The target is an iron-sulfur cluster assembly accessory protein from Vampirovibrio, or possibly one domain of it. Its binding site combines a largely hydrophobic helical patch with strands that offer backbone hydrogen bonds and charged side chains.

Target sequence: MSETTTQTAPQDIVSVTEEAAKKVQEILSQSNDAGVRLGVIGGGCAGLQYDMKPEAAPTEGDIIQEAHGVKFFVHPMVVPYLKDTTLDFSNDMLDGGFKFINPNATSSCGCGSSFGV

Starting antibody Fv: VH: EVQLVESGGGLIQPGGSLRLSCSASEFNSIGYAPTWVRQAPGKGLEWVSIILLDGVTFYADSVKGRFSISRDDSRNTLYLQMNSLRAEDTAVYYCARAPFRLTFDGFYAAFDIWGQGTMVTVSS VL: QSALTQPPSASGSPGQSVTISCTGTRSDIGDDDLVSWYQQHPGKAPKLIISENDKLASGVPARFSGSKSGNRASLTVSGLQTEDEADYYCSSNADFDTEPVFGTGTKVTVL

In silico complex, binder last:
Amino acid sequence: MSETTTQTAPQDIVSVTEEAAKKVQEILSQSNDAGVRLGVIGGGCAGLQYDMKPEAAPTEGDIIQEAHGVKFFVHPMVVPYLKDTTLDFSNDMLDGGFKFINPNATSSCGCGSSFGV
Amino acid sequence: EVQLVESGGGLIQPGGSLRLSCSASEFNSIGYAPTWVRQAPGKGLEWVSIILLDGVTFYADSVKGRFSISRDDSRNTLYLQMNSLRAEDTAVYYCARAPFRLTFDGFYAAFDIWGQGTMVTVSS
Amino acid sequence: QSALTQPPSASGSPGQSVTISCTGTRSDIGDDDLVSWYQQHPGKAPKLIISENDKLASGVPARFSGSKSGNRASLTVSGLQTEDEADYYCSSNADFDTEPVFGTGTKVTVL
């Protein structure tokens, strides 16, 4: 029930849709992990790829954002890369899966990184 | 094709200051981080500094508190302000860019494009 | 300041294979750490040849390959050619508070 009292963020680091959170909860229930680490990978053809990994616990220094009852672990250095970004999940038959959406981004072949298994 | 060109090197006395510049044809790729790497004459490579978004910077222990990395996106230019220079700072200074990862493993960078370097000599 | 250990030199005849090792302590190259490799011809800037242990950089010939096991990384040049004569450096992963380290360098000579 507690956020780390020393790492309270004034606003959400990333916007998380209810659909994305539901899918994350399903995945975490299968792995007995406490939350999902968000990361970023540069060097793609058009910019950034985002990374998600279930983890049993946060690392010291993490910022913990809770959205829809799901914890997201974010290293402070990753925070600027998540600005104006929404994590969503699509059930679309042709384009399903987790999606990171940034309305300020140019077209990118690296948005929508896989969820780590 | 991205090209990097360093300038601002020269001869300086110990305790002096220099500002290096690195002009790029573009610095607009968010997934790449500007970097300085140096090489003393006849020696190997030594990482110096890197700058990420929102002024997030890293420095090698040997230069912390003396060197300051910065960027001016309007001019496509990376800077290295070097203060309190010492003889051991004598090196060719390379500007480079780094595709990077900030994941559960921490930070990883590879230096995929390099300039040709600018020589800094610190001598009495 | 630590450096990763490389042999100071290696040599081979054209067409042979040369393998260069890069070792450190577990704090320099751990199981999850990533290693990159650079080629440097005399008087020139370094050039990335391998990233993320075994990923060939753009434009680099396929005769270059990398591998990593434990705290040891290796660069192999198969089918050695005269233009492969250069200095080679490894570099280990940077964590958020730890500076990257480069190897001591290996001069490759083509006989």

Binder residues are marked HC (heavy chain) or LC (light chain) and numbered sequentially along each chain. The target's helical patch includes Met77, Pro80 and Tyr81, and its strands carry Val40 to Gly43, Asp51 and Lys53. All structures and binding changes come from computational prediction, with none measured experimentally. Each variant is made from, and compared with, the best design so far, called the working design.

The first variant is HC F104H, in CDR-H3, where the original phenylalanine rests against target Lys53. Predicted binding is improved, and the edit enters the working design. The histidine keeps that contact and adds a hydrogen bond to target Asp51. A ring with polar nitrogens probably suits this charged surface better than a hydrocarbon ring does.

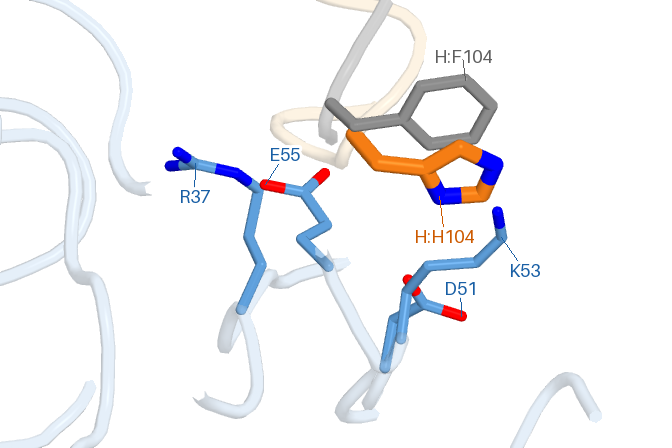
HC F104H, with the old side chain gray, the new one orange, and target Arg37, Asp51, Lys53 and Glu55 blue. Only one of the repeated predictions is pictured each time, with dashes for its possible hydrogen bonds; the discussion ignores those that don't recur across predictions.

HC L53V + HC G55Y + LC F96H alters CDR-H2 and CDR-L3. HC Leu53 lies against target Pro80 and Tyr81, with a hydrogen bond from its backbone to the latter. HC Gly55 has no stable contact, and LC Phe96 meets target His75 and Met77. The variant scores below the working design and is dropped. The valine keeps its packing but loses the hydrogen bond, and neither new ring engages the target, although LC Thr98 now reaches target Met77. Either the lost bond or the lost LC ring contacts could be responsible.

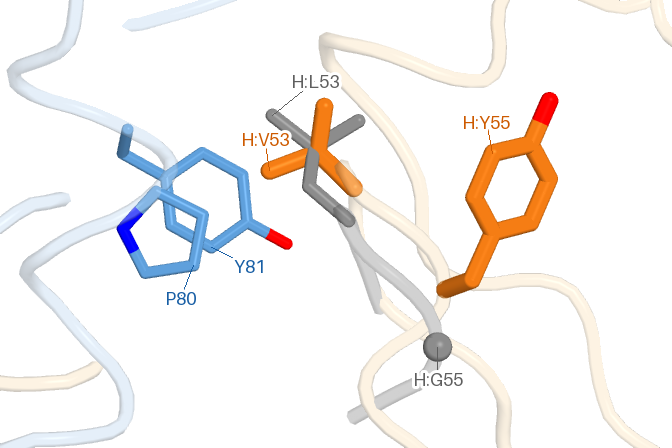
HC L53V + HC G55Y with target Pro80 and Tyr81.

HC V56I enlarges a CDR-H2 valine that only grazes target Met77 and Pro80. Predicted binding is essentially unchanged, so the valine stays. Isoleucine does pack against both residues, but the added contact appears to count for little by itself.

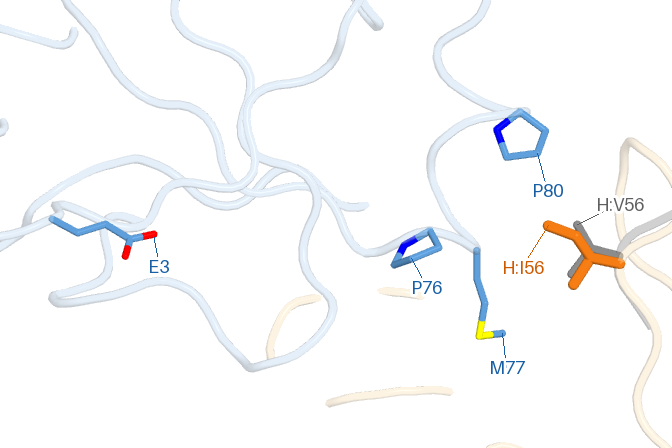
HC V56I with target Pro76, Met77 and Pro80.

In CDR-H3, HC T103I replaces a threonine that touches target Ile41 and Asp51. Predicted affinity falls sharply, and the edit is rejected. Of the two partners, isoleucine retains only Ile41. Threonine has both a methyl and a hydroxyl group, which may fit it to a position between a hydrophobic residue and an acid, where a larger nonpolar group is poorly accommodated.

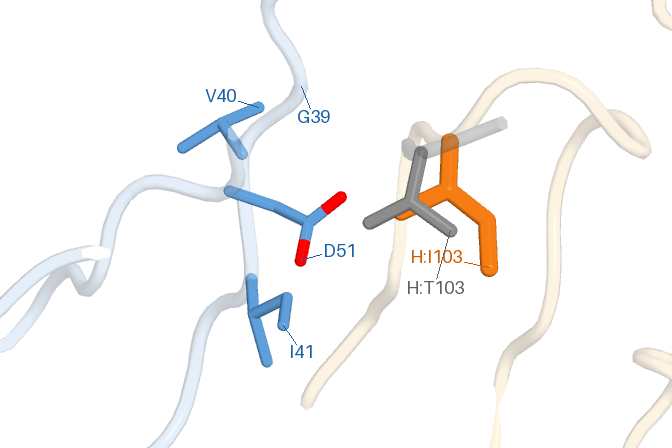
HC T103I with target Gly39, Val40, Ile41 and Asp51.

HC L53T returns to the leucine that covers target Pro80 and Tyr81. Computed binding goes down, and leucine is retained. Threonine preserves both the packing and the backbone hydrogen bond with target Tyr81 but no longer reaches Pro80. Together with the earlier valine, this suggests that short, beta-branched side chains cannot reproduce all of leucine's interactions.

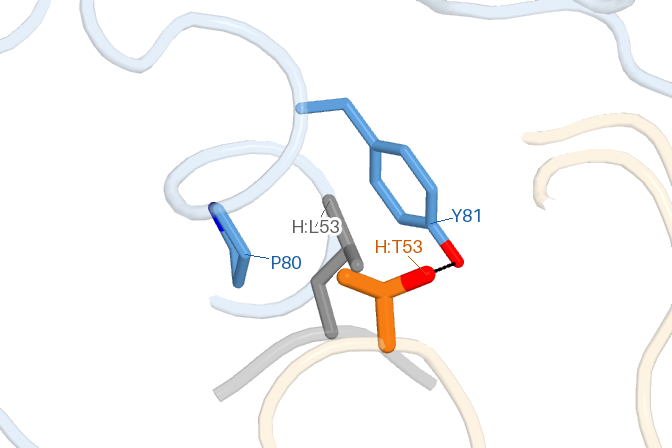
HC L53T beside target Pro80 and Tyr81.

HC L102F changes a CDR-H3 leucine that sits among target Val40, Met77 and Tyr81 and pairs its backbone with that of Val40. The edit is computed to be unfavorable and is set aside. Phenylalanine keeps the backbone bond and the contacts with target Val40 and Met77, but trades Tyr81 for Val78. The rigid ring seems to fit this hydrophobic space less well than leucine.

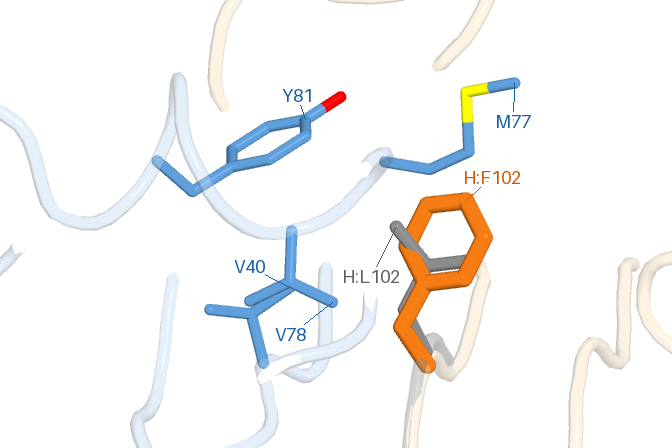
HC L102F among target Val40, Met77, Val78 and Tyr81.

LC F96Y adds a hydroxyl to the ring lying against target His75 and Met77. Predicted affinity rises, and the edit is carried forward. Tyrosine touches the same two residues with no new hydrogen bond to the target, so the contacts do not explain the gain.

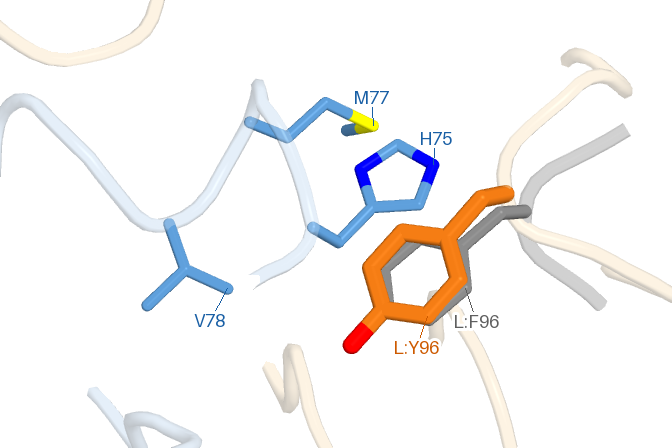
LC F96Y with target His75, Met77 and Val78.

The next variant is HC G31A + HC V56I + HC F58M. HC Gly31, in CDR-H1, shares a backbone hydrogen bond with target Gly43, HC Val56 now brushes only target Pro80, and HC Phe58 rests on target Met77. The combination scores above the working design, and all three edits are adopted. Alanine keeps the backbone bond and adds contact with target Gly47, isoleucine packs against target Met77 and Pro80, and the new methionine only skims Met77. Since HC V56I alone made little difference earlier, the alanine methyl is a plausible contributor, but the gain cannot be assigned to any one edit.

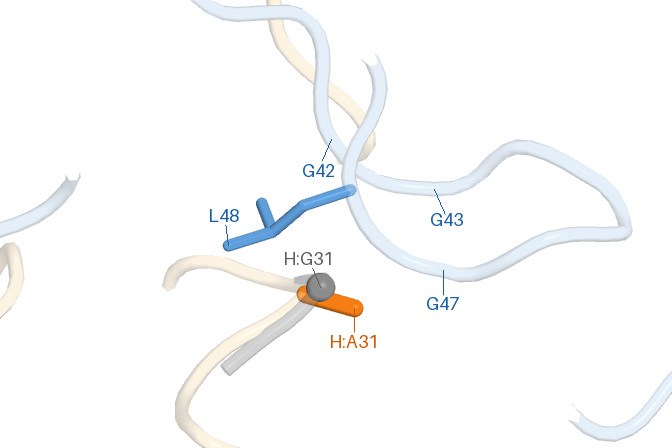
HC G31A with target Gly42, Gly43, Gly47 and Leu48.

HC I30V + HC L52F + HC M58L spans CDR-H1 and CDR-H2. HC Ile30 contacts target Leu48, while HC Leu52 lightly touches target Met77 and Tyr81, and HC Met58 lightly touches Met77. Computed binding stays about level, and none of the edits is kept. Valine maintains the existing contact, the other two positions engage their partners more fully, and HC His104 gains contact with target Arg37. The extra packing brings no evident net benefit.

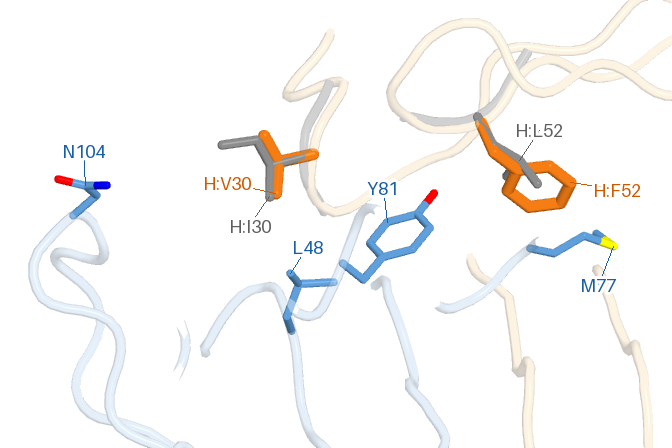
HC I30V + HC L52F with target Leu48, Met77, Tyr81 and Asn104.

HC A31G + HC H104L + LC Y96F revisits three edited positions. HC Ala31 touches target Gly47 and bonds to Gly43, HC His104 bonds to target Asp51 and lies against Lys53, and LC Tyr96 meets target His75 and Met77. Predicted binding is reduced, so the working design stands. Glycine keeps its backbone bond but loses target Gly47, and phenylalanine keeps the tyrosine's partners. Leucine gives up the hydrogen bond and lies among target Arg37, Lys53 and Glu55, probably a poor setting for a nonpolar side chain. The two reversions may also contribute, particularly as LC Y96F undoes a favorable edit.

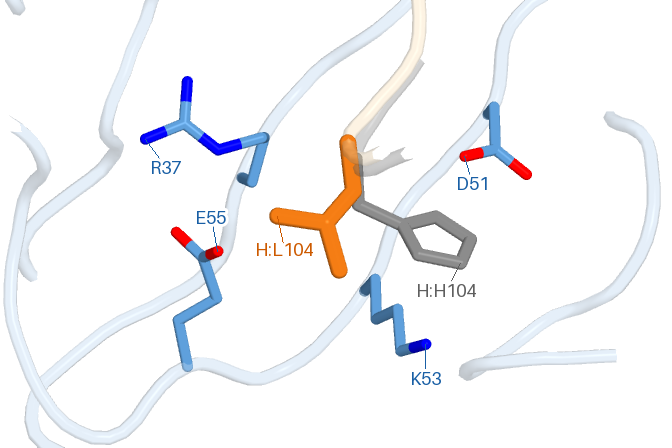
HC H104L with target Arg37, Asp51, Lys53 and Glu55.

HC L52F, taken alone, replaces the leucine at the fringe of target Met77 and Tyr81. It scores about level with the working design and is not adopted. The ring packs against both residues, and HC His104 again reaches target Arg37. More bulk appears to be tolerated here without being needed.

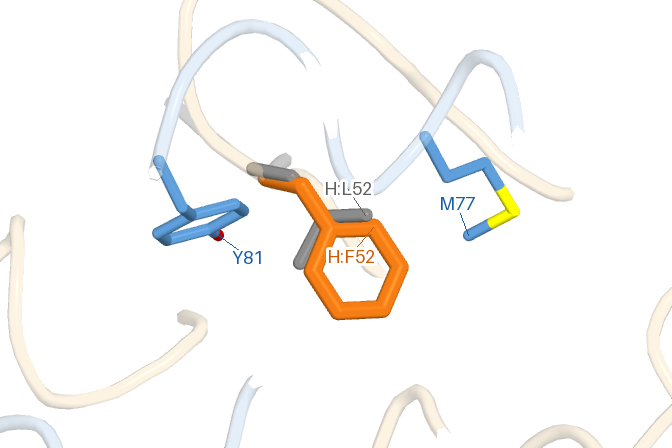
HC L52F beside target Met77 and Tyr81.

HC I30V, also alone, shortens the side chain touching target Leu48. Predicted affinity holds roughly steady, and isoleucine remains. Valine makes the same contact, suggesting that the extra carbon is dispensable.

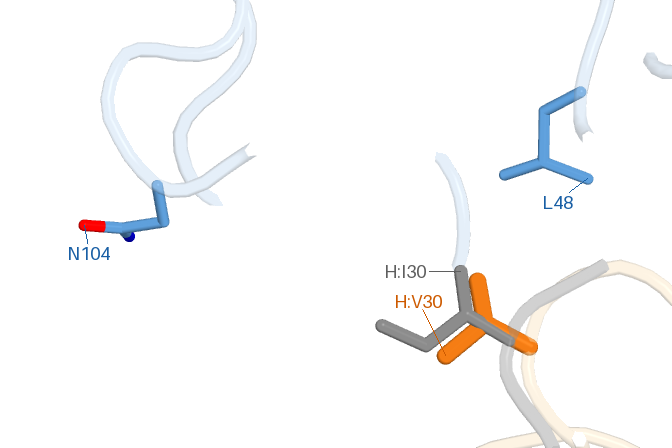
HC I30V with target Leu48 and Asn104.

LC D28N removes the charge from a CDR-L1 aspartate that has no consistent target contact. The edit is computed to be about neutral and is not kept. Asparagine is likewise unengaged, which probably accounts for the result.

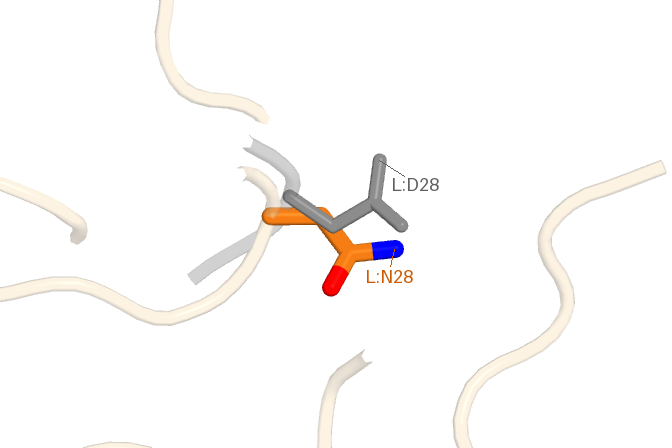
LC D28N, with no target residue near enough to be drawn.

HC F107Q puts a polar amide in place of a CDR-H3 phenylalanine that rests on target Met77. Computed binding goes down steeply, and the edit is discarded. The binder can no longer be placed reliably on the target, so its new contacts are unknown. The ring may both cover the methionine and support the shape of CDR-H3.

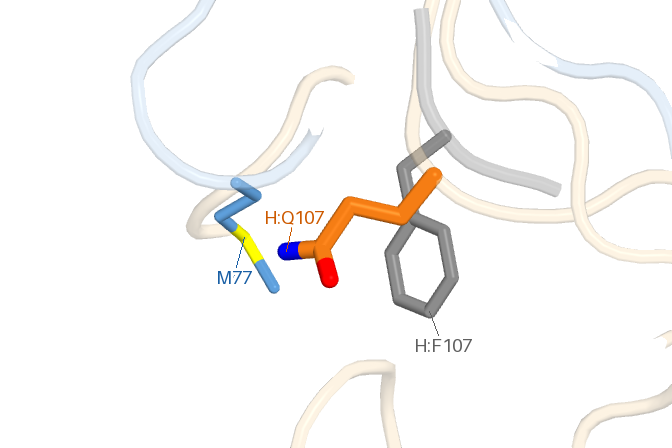
HC F107Q with target Met77.

In HC L52M + HC T103H + LC Y96F, the outgoing leucine grazes target Met77 and Tyr81, the threonine touches target Ile41 and Asp51, and the tyrosine meets target His75 and Met77. The variant scores far below the working design and is rejected. Methionine engages both of the leucine's neighbors, phenylalanine keeps the tyrosine's contacts, and HC Leu102 picks up target Val78, but histidine loses both of the threonine's partners. Given the result for HC T103I, losing threonine is the likeliest main cause, though this variant does not isolate it.

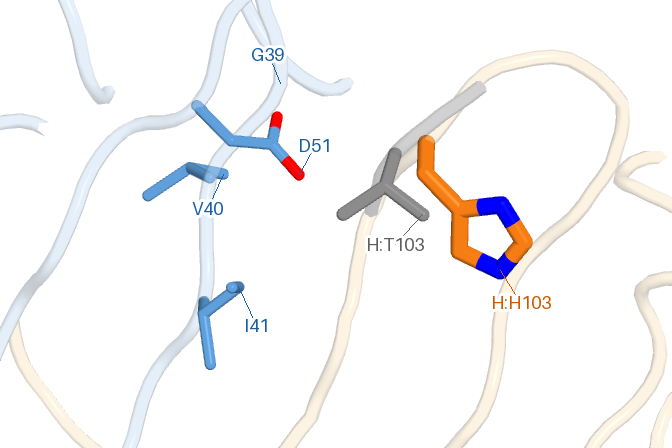
HC T103H with target Gly39, Val40, Ile41 and Asp51.

LC T98E introduces an acid in CDR-L3, at a threonine with no lasting target contact in the working design. Predicted binding is effectively unchanged, and threonine stays. Glutamate finds no steady partner on the target either, so its charge presumably matters little.

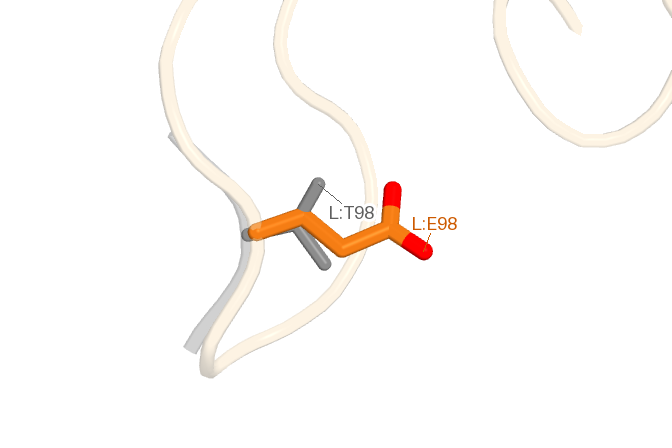
LC T98E, with no target residue close enough to show.

The best design overall carries HC G31A + HC V56I + HC F58M + HC F104H + LC F96Y. It scores far above the starting design, and its interface is predicted with confidence.

Its sequence is: VH: EVQLVESGGGLIQPGGSLRLSCSASEFNSIAYAPTWVRQAPGKGLEWVSIILLDGITMYADSVKGRFSISRDDSRNTLYLQMNSLRAEDTAVYYCARAPFRLTHDGFYAAFDIWGQGTMVTVSS VL: QSALTQPPSASGSPGQSVTISCTGTRSDIGDDDLVSWYQQHPGKAPKLIISENDKLASGVPARFSGSKSGNRASLTVSGLQTEDEADYYCSSNADYDTEPVFGTGTKVTVL

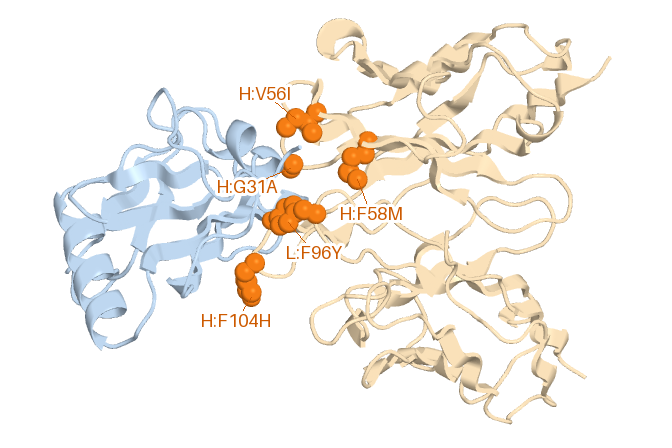
The whole final complex, with the target pale blue, the binder pale orange, and side chains that differ from the start as orange spheres.

For this target, the predictions favor a binder that pairs with the strand backbone while covering the helical patch. In the modelled complex, HC Ala31, Phe100 and Leu102 form backbone hydrogen bonds with target Gly43, Gly42 and Val40, respectively. Around target Met77, Pro80 and Tyr81, the preferred side chains are leucine at HC 53 and 102, phenylalanine at HC 107 and tyrosine at LC 96. Near target Asp51 the preference turns polar, with a small threonine at HC 103 and a hydrogen-bonding histidine at HC 104. HC Ala31, Ile56 and Met58 are supported only as a set.

The predictions argue against larger residues at HC 103, an amide replacing the ring at HC 107, phenylalanine at HC 102 and short, beta-branched residues at HC 53. Little is expected from extra bulk at HC 52, a slight trim at HC 30, or charge changes at LC 28 and 98, which do not engage the target. Added contact alone often leaves predicted affinity where it was, and matching shape and polarity at the central positions appears to matter more.